# Minibinder design against a SiaC family protein

The target is a SiaC family regulatory phosphoprotein domain-containing protein from Bacteroidota.

Target sequence: MESILIEATHSTPAINFNMDGRLMIEGRSLPEDVNKFYKPLIEWIVKLAAESVKMDINLEYLNSASSKKLLELLRIMDANSRIKSLIVNWHYEEGDDDSLEMGQIFEEVLNRAIFHYHEYAEAA

Starting binder sequence: EEPWEERFKRVFRKILSRKRKKFGDEHKEEFDKMDAEIDEYVRQNPDDEDKLIDFLLEERFILRELVKQ

Structure prediction before any mutation:
Amino acid sequence: MESILIEATHSTPAINFNMDGRLMIEGRSLPEDVNKFYKPLIEWIVKLAAESVKMDINLEYLNSASSKKLLELLRIMDANSRIKSLIVNWHYEEGDDDSLEMGQIFEEVLNRAIFHYHEYAEAA
Amino acid sequence: EEPWEERFKRVFRKILSRKRKKFGDEHKEEFDKMDAEIDEYVRQNPDDEDKLIDFLLEERFILRELVKQ
Repeated sequence: MESILIEATHSTPAINFNMDGRLMIEGRSLPEDVNKFYKPLIEWIVKLAAESVKMDINLEYLNSASSKKLLELLRIMDANSRIKSLIVNWHYEEGDDDSLEMGQIFEEVLNRAIFHYHEYAEAA
Repeated sequence: EEPWEERFKRVFRKILSRKRKKFGDEHKEEFDKMDAEIDEYVRQNPDDEDKLIDFLLEERFILRELVKQ
């Protein structure tokens, strides 16, 4: 399997999914066709063979449909017993209580993923 | 092991609790209405984790929009 590298657009996030388990999603997620954008990512995650996964999530904008897909990605990894270590680095802007809440919801829905929360300053 | 239905209710009620604390009595009727809808939706979909998760996420976005008003 090969790594996935997708550049961000105004409405879709940047993706950097490495075969070694270092995953990144960053930017804004409000695609017109959420299924079309996320389907190849979900299919890739199903085939991921890494035993240690660390995913960095830094989303300034995440619509409801995208949040469902992102959680699906995480649930697949959380349920995959081959993955021995699943770490989620949840990045959120200072004062963005809604983003922090989303990360906390994901953490509570998942069974064993370890969440680390990384606050960053709002741009002036 | 907590049944999934109870985990779902606990998570959604935690969201509502944080909103009630932040807004006091503002929007209380809508929060009460959503609280009651959680119980009914879980009763109608007791074994469907995907539907319950979808509902949780959709209602959370509705709550977020409500409190911006």

All structures and outcomes here are computed predictions, untested by experiment.

## Binder helix 3 at target Ser67 and Lys68

Trial 1 changes binder Leu57→Phe, and predicted binding moves in neither direction. The leucine rests against target Ser67 and Lys68, and the larger ring also reaches target Leu71, Met102 and Phe106. This wider hydrophobic contact brings no evident benefit, so the starting sequence remains the working design.

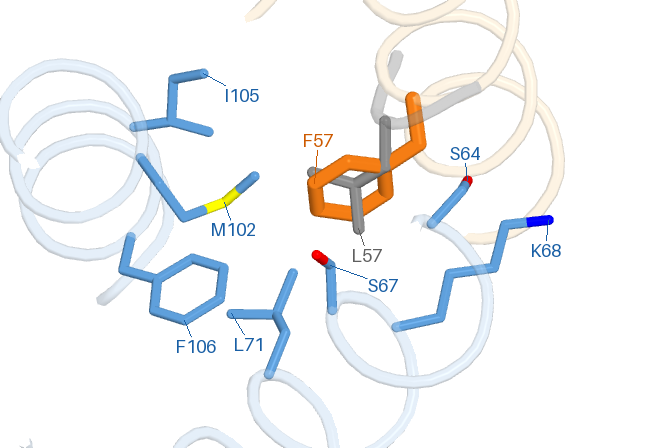
Binder Leu57→Phe near target Ser67, Lys68, Leu71 and Met102, with the old side chain gray, the new one orange and target residues blue. These views use one predicted model apiece and draw its polar contacts as dashes; the description keeps to bonds found in a majority of the models.

Should Leu57→Ile be made instead, as in trial 2, recognition of the target is predicted to improve. Isoleucine keeps the contact with target Lys68 and gives up Ser67, while neighbouring binder Glu58 gains a hydrogen bond to target Ser64. Since isoleucine touches less than phenylalanine does, shape may matter more here than reach. Ile57 enters the working design.

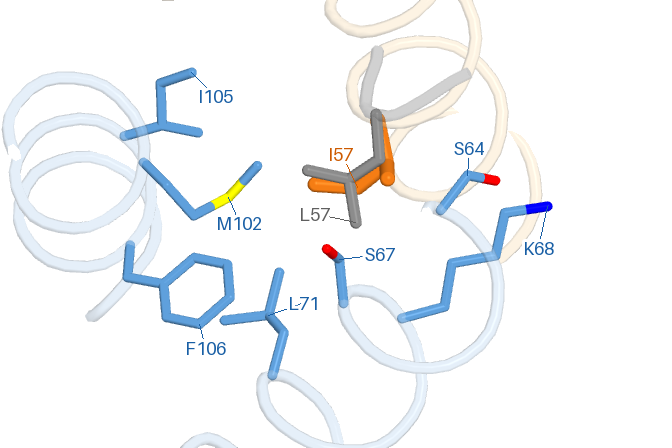
Binder Leu57→Ile near target Ser64, Ser67 and Lys68.

## Binder helices 1 and 3 and the target's charged side chains

Trial 3, Glu6→Val: no change in predicted binding. Neither side chain has a lasting target contact from this position on binder helix 1, which fits the result despite some shifts around target Glu108. Binder Glu6 stays.

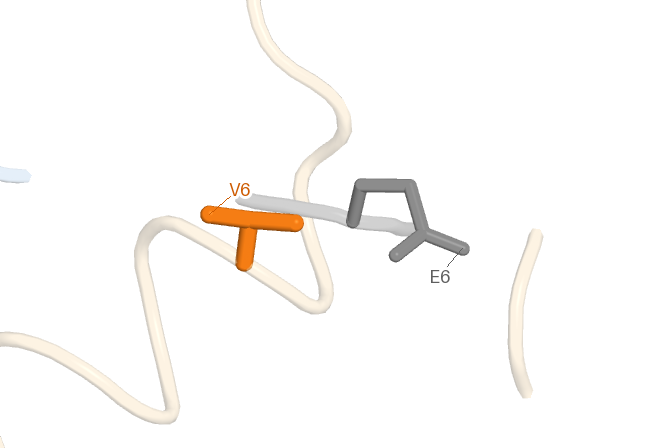
Binder Glu6→Val, with no target residue near enough to draw.

With Ile15→Lys and Glu58→Asn in trial 4, binding is expected to fall far below that of the working design. Binder Lys15 keeps the isoleucine's contact with target Ile105 and adds a salt bridge to target Glu101, but binder Arg60 loses its own bridge to that glutamate. Binder Asn58 holds neither the hydrogen bond to target Ser64 nor the salt bridge to Lys68. Either a charge beside a hydrophobic surface or the loss of the acid could be responsible, and both changes are dropped.

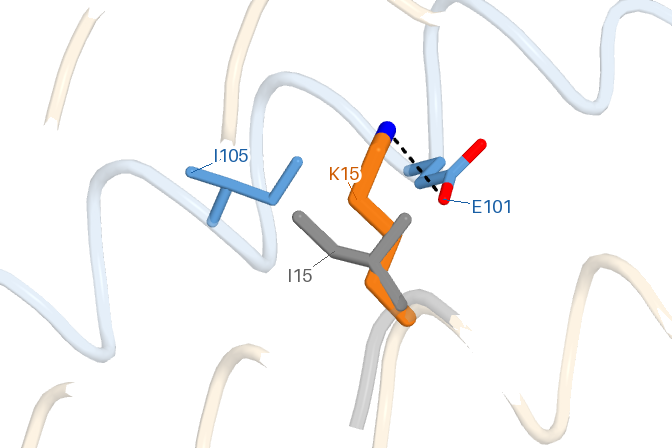
Binder Ile15→Lys beside target Glu101 and Ile105.

The Asp54→Asn variant of trial 5 is modelled to associate about as readily as the working design. Acid and amide both lie against target Lys68, suggesting that this spot on binder helix 3 does not need a negative charge. Binder Asp54 is retained.

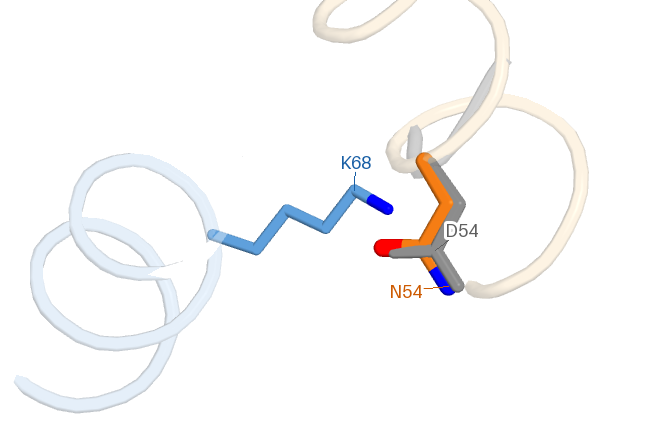
Binder Asp54→Asn beside target Lys68.

Trial 6, Arg60→His, looks like an improvement in the predictions. The arginine forms salt bridges with target Asp98 and Glu101, bonds to the Asp98 backbone and lies on Met102 and Ile105. Histidine sits against all four and hydrogen-bonds to Glu101, while binder Arg64 picks up a bridge to Asp98. A compact polar ring may suit this boundary between acidic and hydrophobic surface better than a long charged chain. His60 is carried forward.

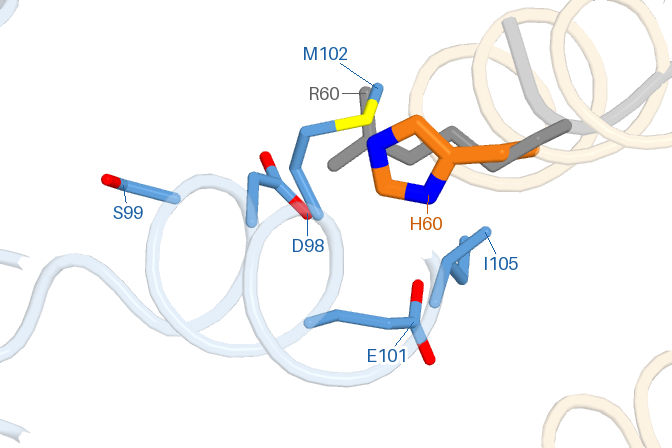
Binder Arg60→His among target Asp98, Glu101, Met102 and Ile105.

## Binder helix 1 along target Asp97 to Asn111

Trial 7 makes Val11→Ser, and the direction of predicted binding is downward. Both residues touch target Glu108, but binder Ile57 loses contact with target Leu71, and binder His60 loses its hydrogen bond to target Glu101. The small polar serine may give the binder's helices less support, though the local contact does not explain the drop. Val11 stays.

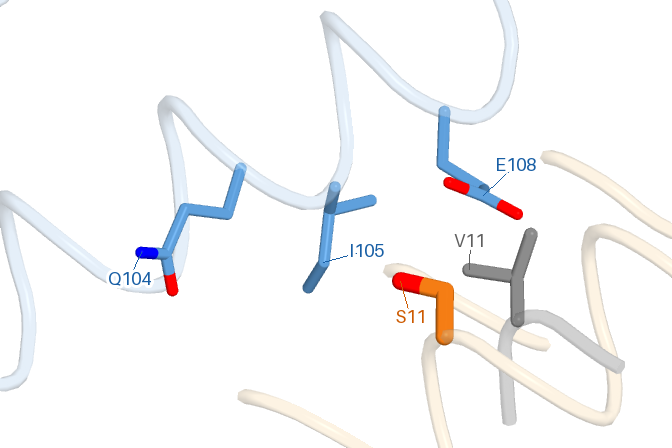
Binder Val11→Ser near target Gln104, Ile105 and Glu108.

If Lys19→Gly is made, as in trial 8, recognition is expected to deteriorate. The lysine bridges target Asp98 and Glu101, and glycine reaches neither. The salt bridge from binder Lys22 to target Asp97 also disappears. Losing a positive charge opposite this acidic patch is a likely cause, and glycine may also loosen the helix. The change is discarded.

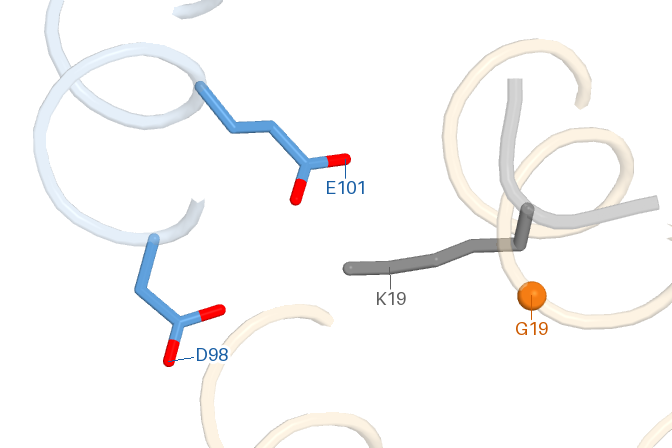
Binder Lys19→Gly opposite target Asp98 and Glu101.

Trial 9, Arg7→Gln: a worse binder by prediction. The arginine hydrogen-bonds to the backbone of target Val109 and to Asn111, where a helix ends, whereas glutamine bonds only to the backbone of target Glu108. Exposed carbonyls at a helix's C-terminal end tend to favor a positive partner, which may explain the loss. The working design keeps Arg7.

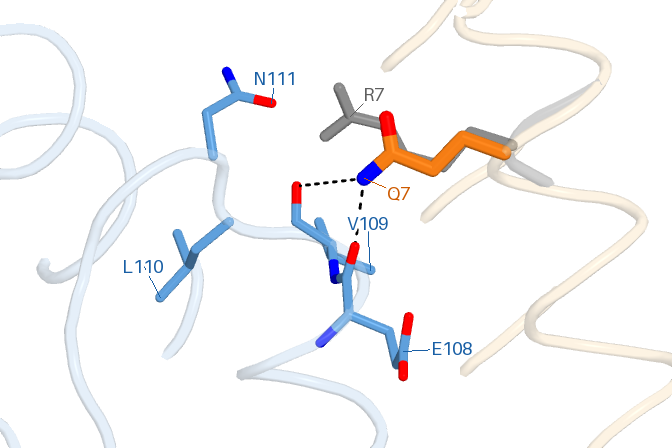
Binder Arg7→Gln near target Glu108, Val109, Leu110 and Asn111.

## The binder's outer positions and the patch around target Ser64

Once trial 10 combines Trp4→Leu, Val11→Ile, Glu26→Lys and Glu58→Asp, binding is expected to increase over the working design. Binder Leu4 gives up the tryptophan's contact with target Val109, and binder Arg7 now lies against that valine and bonds more extensively to the surrounding backbone. Binder Ile11 still touches target Glu108, while loop position 26 has no persistent target contact before or after. The shorter binder Asp58 preserves the hydrogen bond to target Ser64 and the bridge to Lys68. No single change can take the credit, and all four are kept.

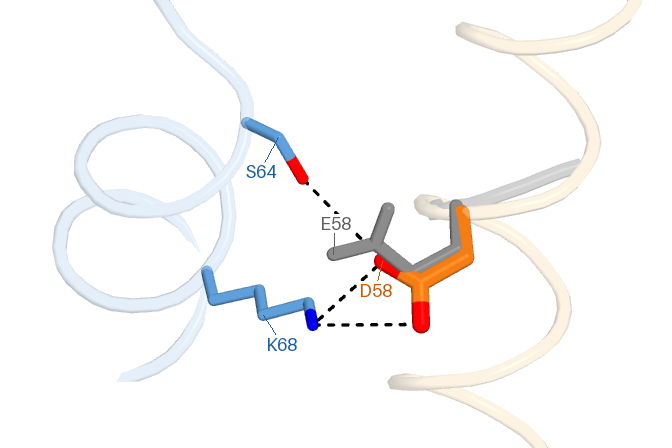
Binder Glu58→Asp beside target Ser64 and Lys68.

Trial 11 makes Glu37→Asp, and computed binding goes neither up nor down. The position is on binder helix 2, where neither acid engages the target. Binder His60 regains its hydrogen bond to target Glu101 with no evident benefit, and the change is not adopted.

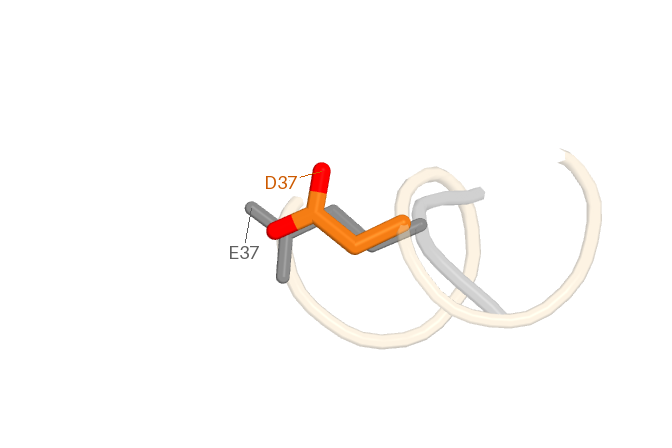
Binder Glu37→Asp, with no target residue within drawing range.

Should Lys19→Arg and Phe61→His be made together, as in trial 12, recognition is predicted to worsen. Binder Arg19 maintains the bridges to target Asp98 and Glu101. Binder His61, like the phenylalanine, touches target Asn63, Ser64 and Met102, and it adds a hydrogen bond to Ser67. A more polar ring may suit the methionine less well, but the contacts show no clear cause and neither change is isolated. Both are dropped.

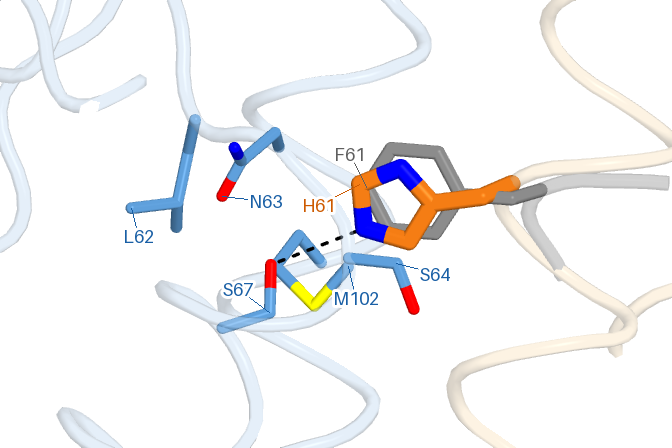
Binder Phe61→His among target Asn63, Ser64, Ser67 and Met102.

The Phe61→Trp variant of trial 13 is modelled to associate less readily than the working design. Tryptophan stays against target Asn63 and Ser64 but loses Met102, and binder Asp58 no longer hydrogen-bonds to target Ser64. The bulkier ring probably fits this site less well, so Phe61 remains.

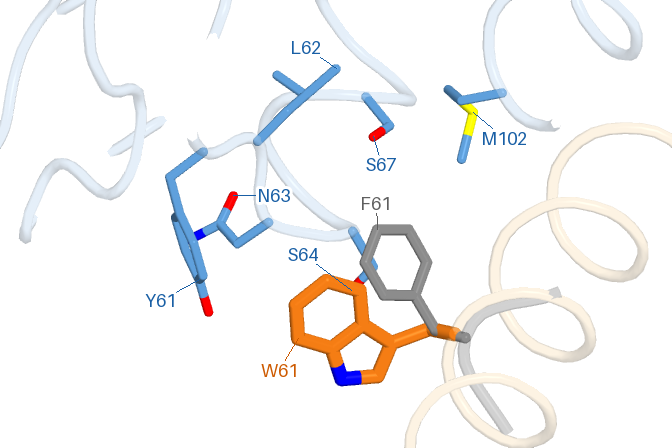
Binder Phe61→Trp near target Asn63, Ser64 and Met102.

## Target Asp98 to Asn111 and the neighbouring Ser64 to Arg75 helix

Trial 14, pairing Arg7→Lys with Leu56→Val, looks like a step forward in predicted binding. Binder Lys7 keeps the packing and backbone hydrogen bond at target Val109 but sheds the arginine's bonds to Glu108, Leu110 and Asn111. Binder Val56 only grazes target Ile105, on which the leucine rests. Meanwhile, binder Phe8 meets target Val109, and binder Ile15 and Arg18 settle against target Glu101. Smaller side chains may let helix 1 seat more closely, though their effects cannot be separated. Both join the working design.

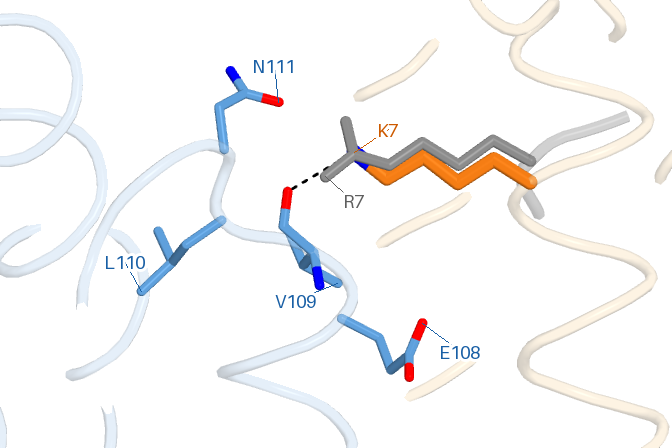
Binder Arg7→Lys near target Glu108, Val109, Leu110 and Asn111.

Trial 15, Lys7→Arg, Ile11→Val, Arg18→Gln and Glu30→Ser: predicted binding is about unchanged. Binder Arg7 recovers hydrogen bonds to target Asn111 and the Glu108 backbone, and binder Val11 touches target Ile105 as well as Glu108. Binder Gln18 lacks the arginine's bridge to target Glu101, binder Lys14 loses its bridge to Glu108, and position 30 stays out of the interface. Gains and losses may cancel, and none of the changes is kept.

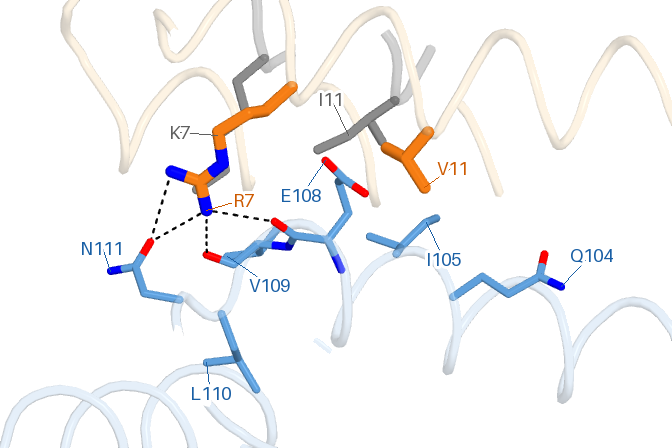
Binder Lys7→Arg and Ile11→Val near target Ile105, Glu108, Val109 and Asn111.

With Arg18→Tyr and Glu49→Gln in trial 16, binding is expected to stay level with the working design. The original residues form salt bridges to target Glu101 and Arg75 respectively, while their replacements merely brush target Gln104 and Arg75. These bridges may be dispensable because binder Lys19 and Asp50 pair with the same target charges. The working design is unchanged.

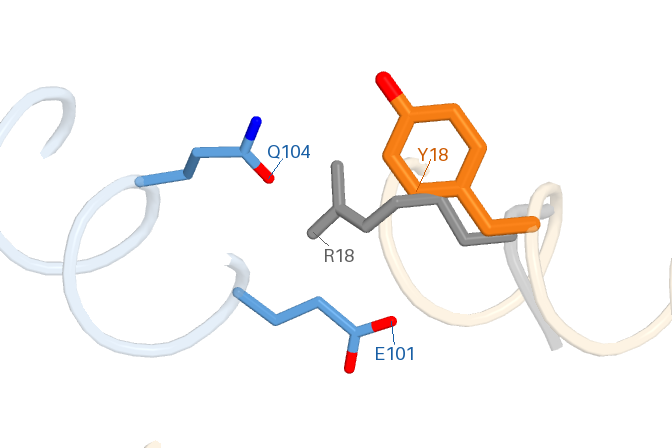
Binder Arg18→Tyr beside target Glu101 and Gln104.

The variant of trial 17, carrying Lys7→Tyr, Ile53→Arg, Phe61→Met and Arg64→Ile, is predicted to associate far less readily than the working design. Binder position 7 loses its charge and shifts from target Val109 to Glu108. Binder Arg53 puts a positive charge beside target Arg75, where the isoleucine offers neutral packing. Binder Met61 loses the ring's contacts with target Leu62 and Met102, while binder Ile64 still touches target Asp98 but cannot complement its charge. Repulsion and lost packing are plausible causes, though no change is isolated, and all four are discarded.

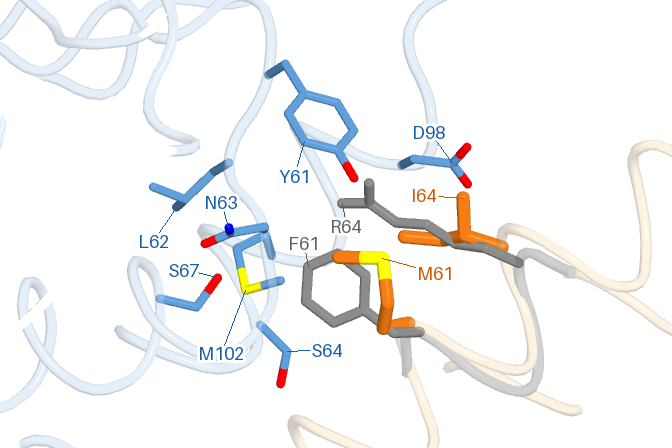
Binder Phe61→Met and Arg64→Ile near target Leu62, Asn63, Ser64, Asp98 and Met102.

## The whole interface

The best design is that of trial 14, which is predicted to bind far better than the start and has a confidently modelled interface. It carries Trp4→Leu, Arg7→Lys, Val11→Ile, Glu26→Lys, Leu56→Val, Leu57→Ile, Glu58→Asp and Arg60→His.

Final binder sequence: EEPLEEKFKRIFRKILSRKRKKFGDKHKEEFDKMDAEIDEYVRQNPDDEDKLIDFVIDEHFILRELVKQ

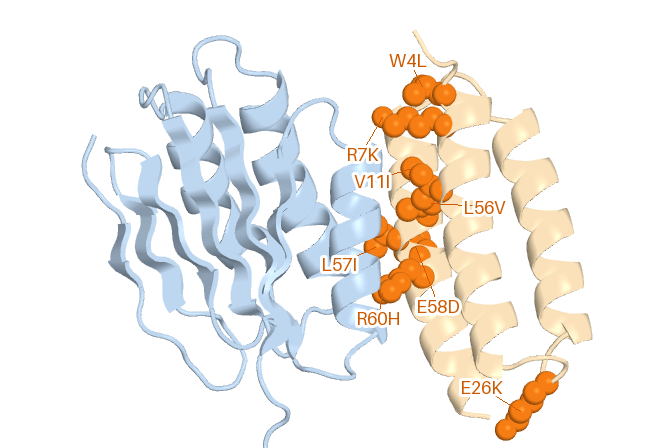
The final complex, with the target pale blue, the binder pale orange and side chains that differ from the start as orange spheres.

On binder helix 3, the predictions favor isoleucine at 57 against target Ser67 and Lys68, and histidine at 60 where target Asp98 and Glu101 meet Met102 and Ile105. These are the only gains traced to single changes. They also favor phenylalanine at 61, reaching target Met102, and probably an acid at 58 for target Ser64 and Lys68, although that position is changed only in combinations.

On binder helix 1, they favor a positive side chain at 7 by target Val109, valine or isoleucine at 11 by target Glu108, and lysine at 19 facing target Asp98 and Glu101. Binder positions 6, 18, 37, 49 and 54 appear tolerant of the replacements tried.

The predictions argue against glutamine at binder position 7, serine at 11, glycine at 19 and tryptophan at 61. Combined changes also suggest avoiding a positive charge in place of binder Ile15, by target Ile105, or binder Ile53, by target Arg75. Overall, they appear to favor side chains of fitting size and charge over those that simply touch more of the target.